# Designing a minibinder against a bacterial SDR family oxidoreductase

Target sequence: MPKTPQAPAPPSYAAAKAALVSFTRSWALERAAGGITVNAVSPGPTETALFRANNPVGSESEARYLFGVPMGRFGRPEEVAGAIEFLLSDDAGFITGQTLHVDGGASIGKSSL

Starting binder, 66 residues: EKSVIKPVKEIPISENIRIIILERKYIDKDGNERVHIPVVIIASPSEEENEELMEEIIEEVLKRNQ

Predicted starting complex, target first:
Amino acid sequence: MPKTPQAPAPPSYAAAKAALVSFTRSWALERAAGGITVNAVSPGPTETALFRANNPVGSESEARYLFGVPMGRFGRPEEVAGAIEFLLSDDAGFITGQTLHVDGGASIGKSSL
Amino acid sequence: EKSVIKPVKEIPISENIRIIILERKYIDKDGNERVHIPVVIIASPSEEENEELMEEIIEEVLKRNQ
């Protein structure tokens, strides 16, 4: 039996994300000799007008989302765009095959004790 | 010299997961062609929320590079 604890979370998100991370790495390898970078950006819970309307301040759904975000807030679309802009810039020229989670720690905050 | 950022492809992976592939090409200071390809992973239970987030992210990226 595997040592990994059994998770009740829907595995389709996790499996699809892992596949996209692997595809990003493969694409980066194929393109590297040509001086081309390939990187993934993965936003966490991000506040848009519709997202906030569906998750009002003080609501149970807001609390459920924020429980999973170590920084204790939703991200802003501008913060995701800033990460993309950096990866598009000259300064990111030696960064390839990476996945940048713009998520306030959501991807790392619950898996370690 | 002059760079163009464009959405190259939007790929629905599953009901609530899609990716958007962007591309920027330019000539650097040394005369070398550079290409950067960010792959943006949009995932949530609501397709409407995914679409709004995608639009806002892309709009902000394009605004910064006009």

The site combines an exposed strand edge with the helices around it. The binder's third strand pairs with target Thr37, Asn39 and Val41 through backbone hydrogen bonds. Side chains on one face meet target Tyr13, Leu20 and Trp27, while those on the other meet target Ile84 and Leu88. The binder's helix runs from target Leu50 and Thr48 toward Glu85.

All structures and outcomes here are computed, and none has been confirmed by experiment. Each candidate is compared with the parent sequence, the best design up to that point.

## Candidate 1: P38A

P38A is predicted to improve binding. Binder Pro38, in the pairing strand, touches target Ile84 and Leu88. Alanine keeps only Leu88, but binder Leu22 now reaches Ile84 and binder Val39 meets target Ala40. Proline restricts the backbone and lacks an amide hydrogen, so alanine probably lets the strand settle more naturally. This becomes the parent sequence.

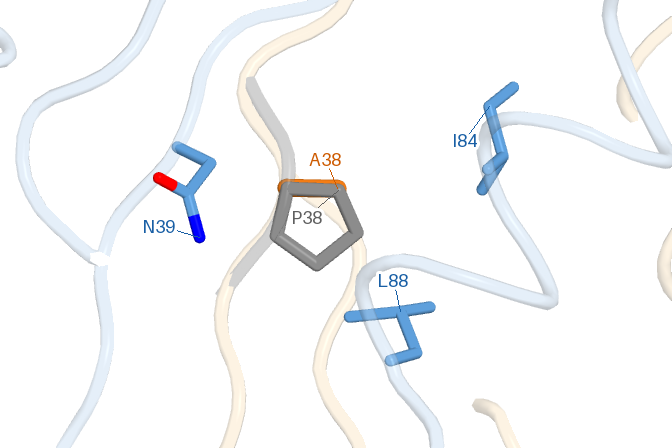
P38A near target Asn39, Ile84 and Leu88, with the old side chain gray, the new one orange and target residues blue. The close-ups each come from a single predicted structure, whose polar contacts are dashed; the description keeps to bonds found in a majority of the models.

## Candidate 2: V35T

V35T leaves the ranking about the same. Both residues touch target Ile36 and share a backbone hydrogen bond with target Thr37. Threonine has valine's branched shape, and its hydroxyl finds no target partner. The parent keeps Val35.

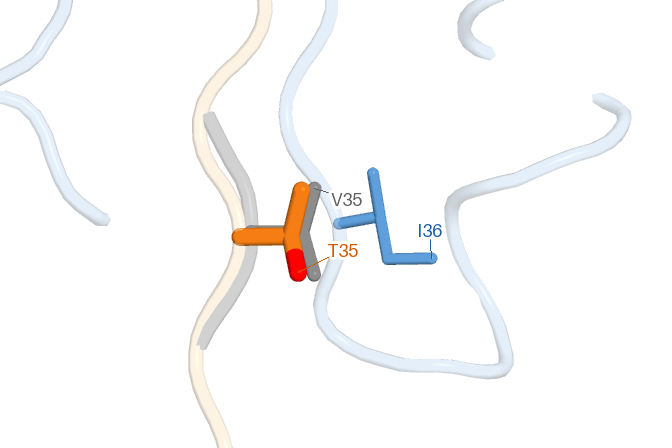
V35T beside target Ile36.

## Candidate 3: H36N and I41L

With H36N and I41L, the design ranks higher. Both lie in the pairing strand. Binder Asn36 retains histidine's hydrogen bond to target Thr37 and its contact with Leu88, and also bonds to the backbone of target Leu88 and Ser89. Binder Leu41 extends isoleucine's contact with target Leu20 to Ala16 and Lys17.

Nearby, binder Val39 gains target Leu20 and Phe23, while binder Ile17, Ile19 and Leu22 lose contacts. A compact amide plausibly suits the exposed backbone, and leucine the helix surface, but their contributions cannot be separated. Both enter the parent sequence.

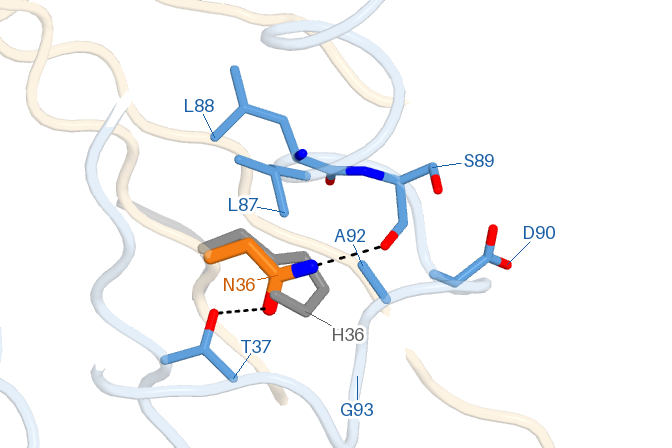
H36N among target Thr37, Leu88, Ser89 and neighboring residues.

## Candidate 4: I19D and L41D

I19D with L41D is predicted to impair binding. Binder position 19, in the second strand, only grazes target Leu20 before and after. Binder Asp41 forms a salt bridge with target Lys17 but loses Ala16, and binder Val39 and Val40 shed contacts too. Placing carboxylates near the greasy Leu20 probably costs more than the salt bridge returns. Neither mutation is kept.

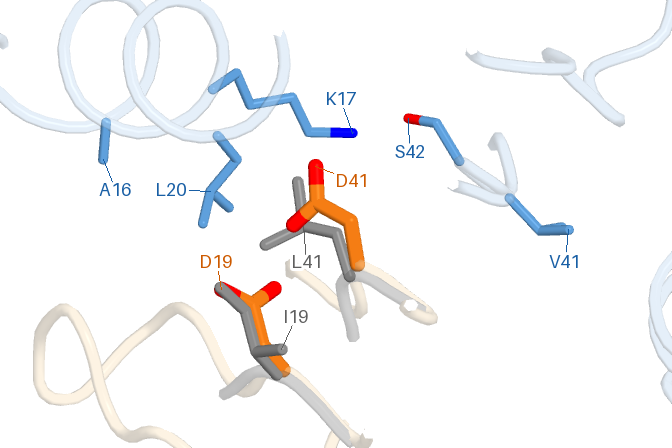
L41D and I19D near target Ala16, Lys17 and Leu20.

## Candidate 5: K2E and A43E

The pair K2E and A43E makes no appreciable difference to the ranking. Binder position 2, in a loop, has no lasting target contact with either charge. At the end of the pairing strand, binder Glu43 touches target Tyr13 as alanine does. The parent sequence stands.

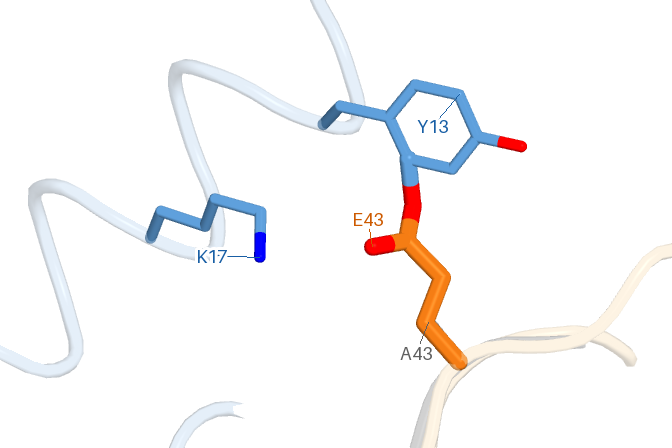
A43E near target Tyr13 and Lys17.

## Candidate 6: V39Q

V39Q ranks level with the parent. Binder Val39 lies against target Leu20, Phe23, Trp27 and Ala40. Glutamine preserves the strand pairing, gives up Phe23 and adds a hydrogen bond to target Thr24. Satisfying the amide may offset the cost of bringing it into a nonpolar patch. Valine stays.

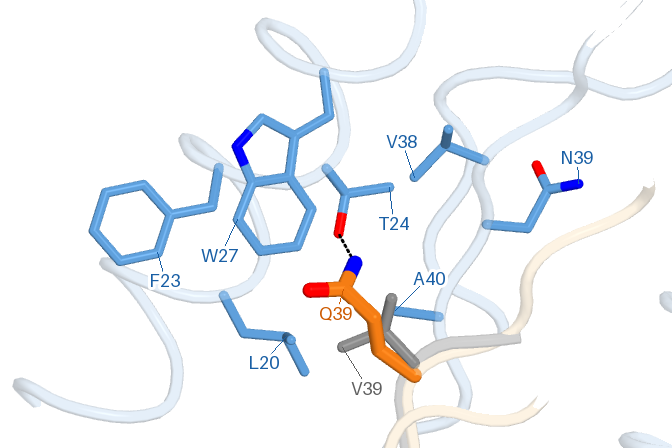
V39Q among target Leu20, Phe23, Thr24 and Trp27.

## Candidate 7: V35T and V39Q

Combining V35T and V39Q leaves predicted binding essentially unchanged. Binder Thr35 reproduces valine's backbone bonds to target Gly35 and Thr37. Binder Gln39 again bonds to target Thr24, this time retaining Phe23. These individually neutral mutations show no cooperation, and the parent is retained.

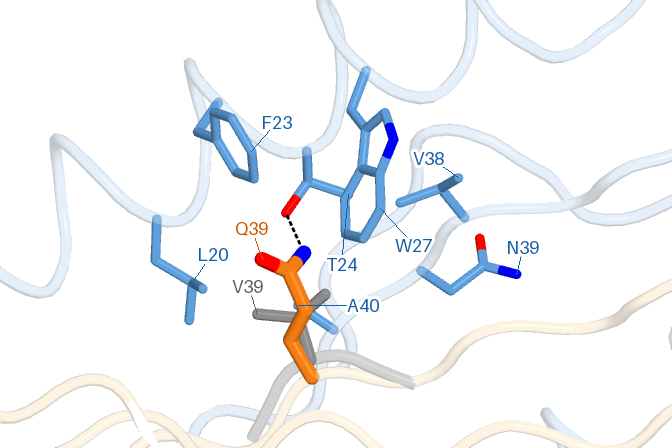
V39Q with target Thr24, Trp27, Ala40 and surrounding residues.

## Candidate 8: K2E and V35T

K2E with V35T ranks neither higher nor lower. Binder Glu2 stays clear of the target, and Thr35 mimics valine against target Ile36. An added hydrogen bond from binder Asn36 to the backbone of target Leu87 brings no evident benefit, so the pair is dropped.

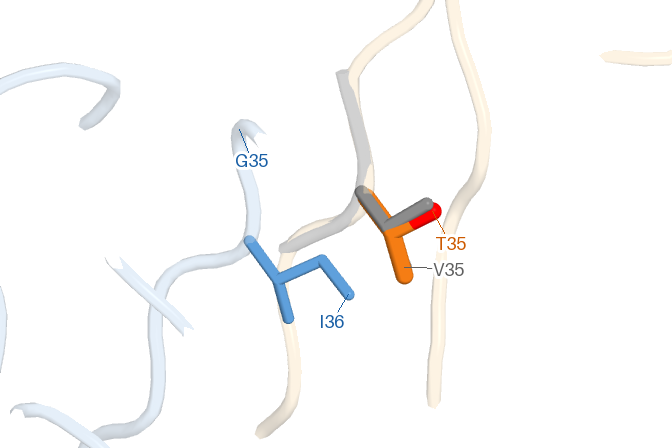
V35T next to target Gly35 and Ile36.

## Candidate 9: A38R and E49D

A38R together with E49D ranks far lower. Binder Arg38 keeps alanine's contact with target Leu88, adds Thr37 and forms a salt bridge with Asp90. However, the whole binder shifts, and its Arg24, Tyr26 and Arg34 lose their contacts with target Leu88, Asp90 and Gly35, respectively.

In the binder's helix, Glu49 touches target Leu50 and Phe51 and hydrogen-bonds to Asn54, whereas the shorter aspartate merely brushes Phe51. A likely explanation is that arginine is too large for alanine's space and displaces the binder, although E49D may contribute. Both are discarded.

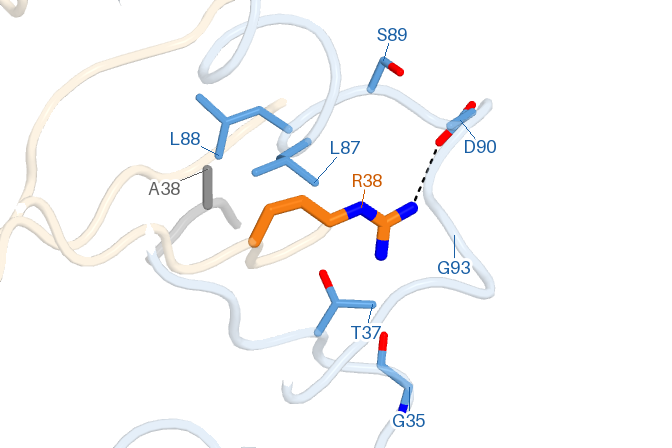
A38R near target Thr37, Leu88 and Asp90, with the old binder laid onto the new pose.

## Candidate 10: E48D and R64Y

E48D and R64Y, both in the binder's helix, are together predicted to improve binding. Binder position 48 hardly reaches target Leu50 as either acid. Binder Arg64 makes a salt bridge with target Glu85 and a hydrogen bond to the backbone of Glu78. Tyrosine gives up both and rests against target Gly82 and Glu85, while binder Glu60 trades target Ala81 for Pro77.

Glycine leaves an open patch on a helix that a flat ring can cover, which may be worth more than an exposed salt bridge. That suggests Tyr64 matters more, though it is not tested alone. Both mutations join the parent sequence.

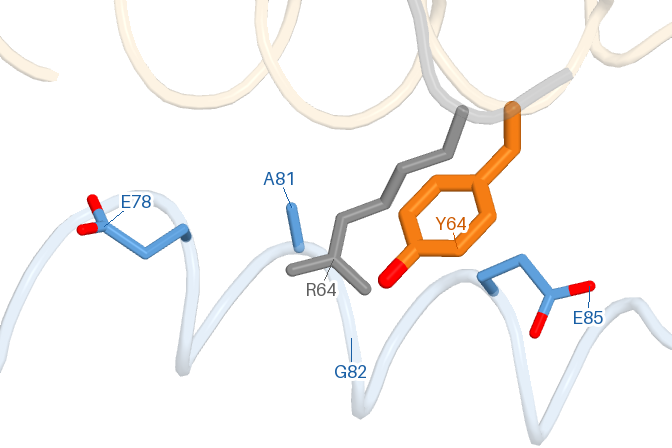
R64Y near target Glu78, Ala81, Gly82 and Glu85.

## Candidate 11: L41I and A43E

Predicted binding holds steady with L41I and A43E. Binder Ile41 keeps target Leu20 but loses leucine's contacts with Ala16 and Lys17, while binder Glu43 exchanges target Tyr13 for a salt bridge with Lys17. The changes may offset each other, or leucine's extra reach may matter little. The parent is unchanged.

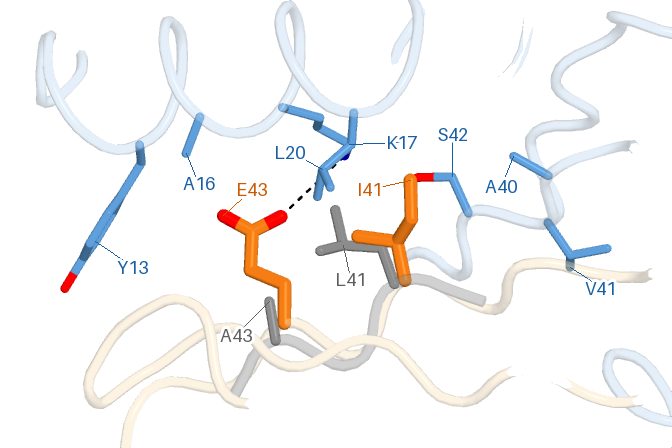
L41I and A43E near target Tyr13, Ala16, Lys17 and Leu20.

## Candidate 12: R24K and E49Q

R24K with E49Q yields a similar rank. In the binder's second strand, lysine lies against target Leu88 as arginine does, presumably through its similar aliphatic stem. Binder Gln49 keeps target Leu50 but loses Phe51 and the hydrogen bond to Asn54, suggesting these are dispensable. Neither is adopted.

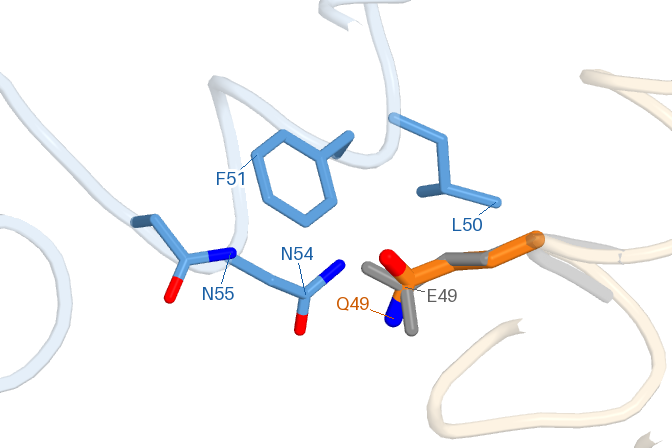
E49Q near target Leu50, Phe51 and Asn54.

## Candidate 13: L41F

L41F has no clear effect on predicted binding. The ring meets target Ala16, Lys17 and Leu20, as leucine does, while binder Val39 loses target Leu20 and binder Val40 loses target Val41. There appears to be room for a larger hydrophobic residue but no reward for it. Leu41 remains.

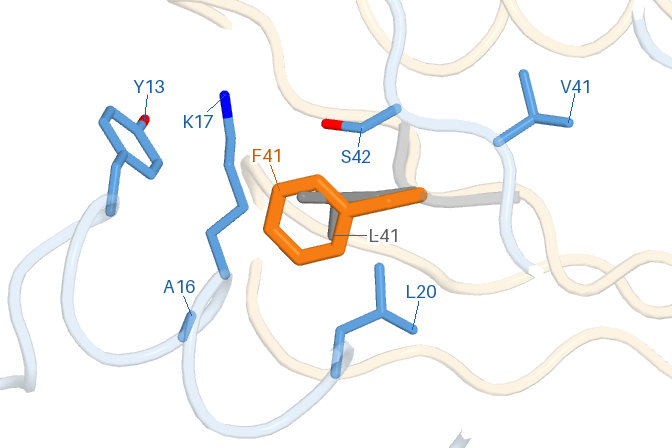
L41F against target Ala16, Lys17 and Leu20.

## Candidate 14: E52D and L53E

The helix mutations E52D and L53E rank alongside the parent. Binder Asp52 preserves glutamate's hydrogen bonds to target Thr48 and the Leu50 backbone. Binder Glu53 retains leucine's contact with target Thr48 but loses Thr46. This fairly polar stretch seems to tolerate the added charge, and the parent carries on.

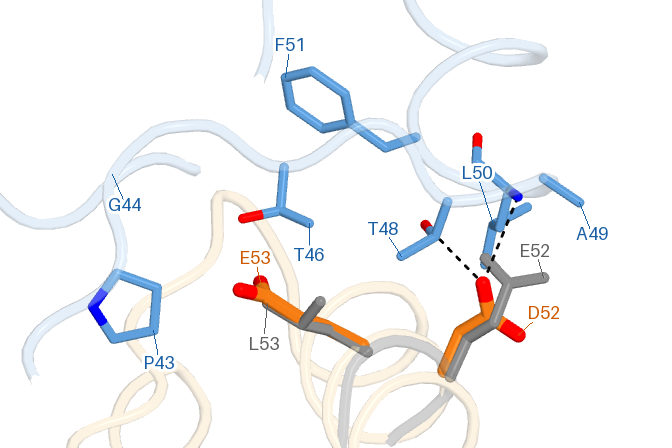
E52D and L53E near target Thr46, Thr48 and Leu50.

## Candidate 15: I37K and E52A

The ranking scarcely moves with I37K and E52A. Binder Lys37 maintains the strand pairing and isoleucine's contacts with target Ile36 and Val38, probably using its long carbon chain. Binder Ala52 still touches target Leu50 but forfeits glutamate's hydrogen bonds. Those bonds may be worth little, or a new one from binder Glu56 to the target Ala49 backbone may compensate. Neither mutation is carried forward.

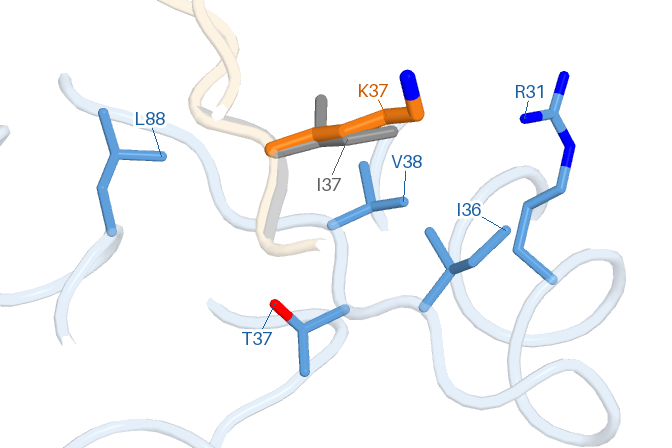
I37K near target Arg31, Ile36 and Val38.

## Candidate 16: E49Q and E56Q

E49Q and E56Q produce no clear change in rank. Binder Gln49 touches target Leu50 and Phe51 without the Asn54 hydrogen bond, and binder Gln56 meets target Thr48 and Pro77 as glutamate does. Neither helix position has a salt bridge to lose, which may explain the tolerance. The parent keeps both glutamates.

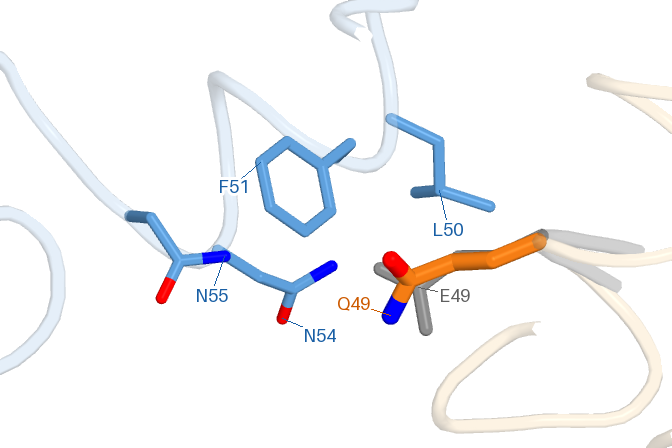
E49Q beside target Leu50, Phe51, Asn54 and Asn55.

## Candidate 17: E49D and E52Q

With E49D and E52Q, predicted binding is about equal to the parent's. Binder Asp49 retains only target Leu50, while Gln52 reproduces glutamate's bonds to target Thr48 and the Leu50 backbone. Tolerance of E49D here points to A38R as the likelier cause of candidate 9's large drop. The parent is kept.

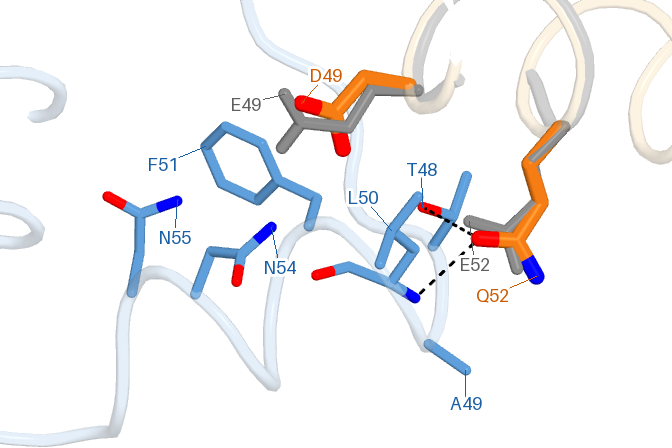
E52Q and E49D near target Thr48, Leu50 and Phe51.

## Candidate 18: E49K and Y64R

E49K with Y64R ranks lower. Binder Lys49 touches target Leu50 and Asn54 but loses Phe51 and the hydrogen bond. Binder Arg64 regains the salt bridge with target Glu85 and the bond to the Glu78 backbone, yet leaves Gly82. This fits a preference for tyrosine, although the charge reversal at position 49 could also be responsible. Both are rejected.

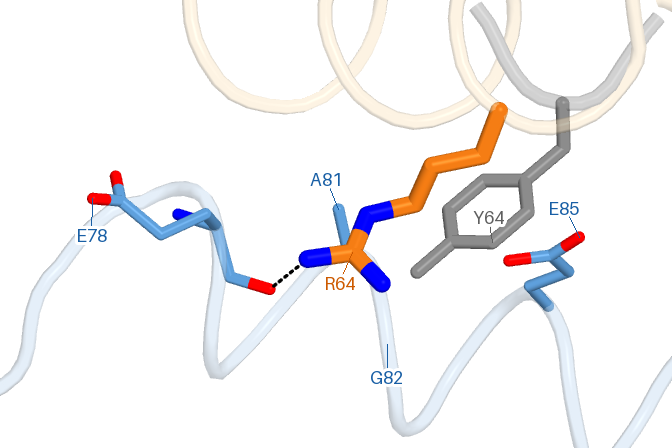
Y64R near target Glu78, Gly82 and Glu85.

## The resulting design

The best design is candidate 10, carrying H36N, P38A, I41L, E48D and R64Y. It ranks far higher than the starting binder, and its interface is predicted with confidence.

Final sequence: EKSVIKPVKEIPISENIRIIILERKYIDKDGNERVNIAVVLIASPSEDENEELMEEIIEEVLKYNQ

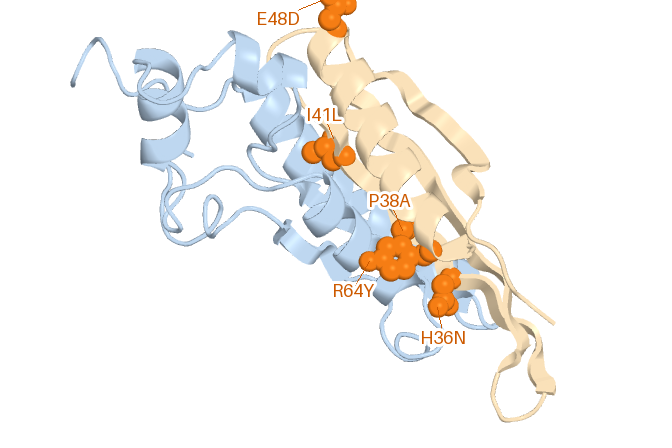
The final complex, with the target pale blue, the binder pale orange and side chains that differ from the start as orange spheres.

## What this target wants from a binder

The predictions favor a strand, binder positions 35 to 41, that pairs with the target edge from Gly35 to Val41. Position 38 does best as a small alanine against target Leu88, the only gain traced to a single mutation. Asparagine at 36 suits the backbone of target Leu88 and Ser89, and a hydrophobic residue at 41 suits target Leu20, with leucine, isoleucine and phenylalanine ranking similarly. Positions 35, 37 and 39 accept polar side chains that preserve the pairing and nonpolar contacts.

On the binder's helix, the predictions lean toward tyrosine at 64, over target Gly82. Binder Ile57 and Val61 provide hydrophobic contact with target Val80 and Ile84, though neither is varied. Positions 49, 52, 53 and 56 tolerate several substitutions.

The features to avoid are proline and probably arginine at 38, paired aspartates at 19 and 41, and lysine at 49 combined with arginine at 64. Each candidate that ranks below its parent gains a salt bridge, so the predictions appear to favor close fit and an undisturbed strand over added charge pairs.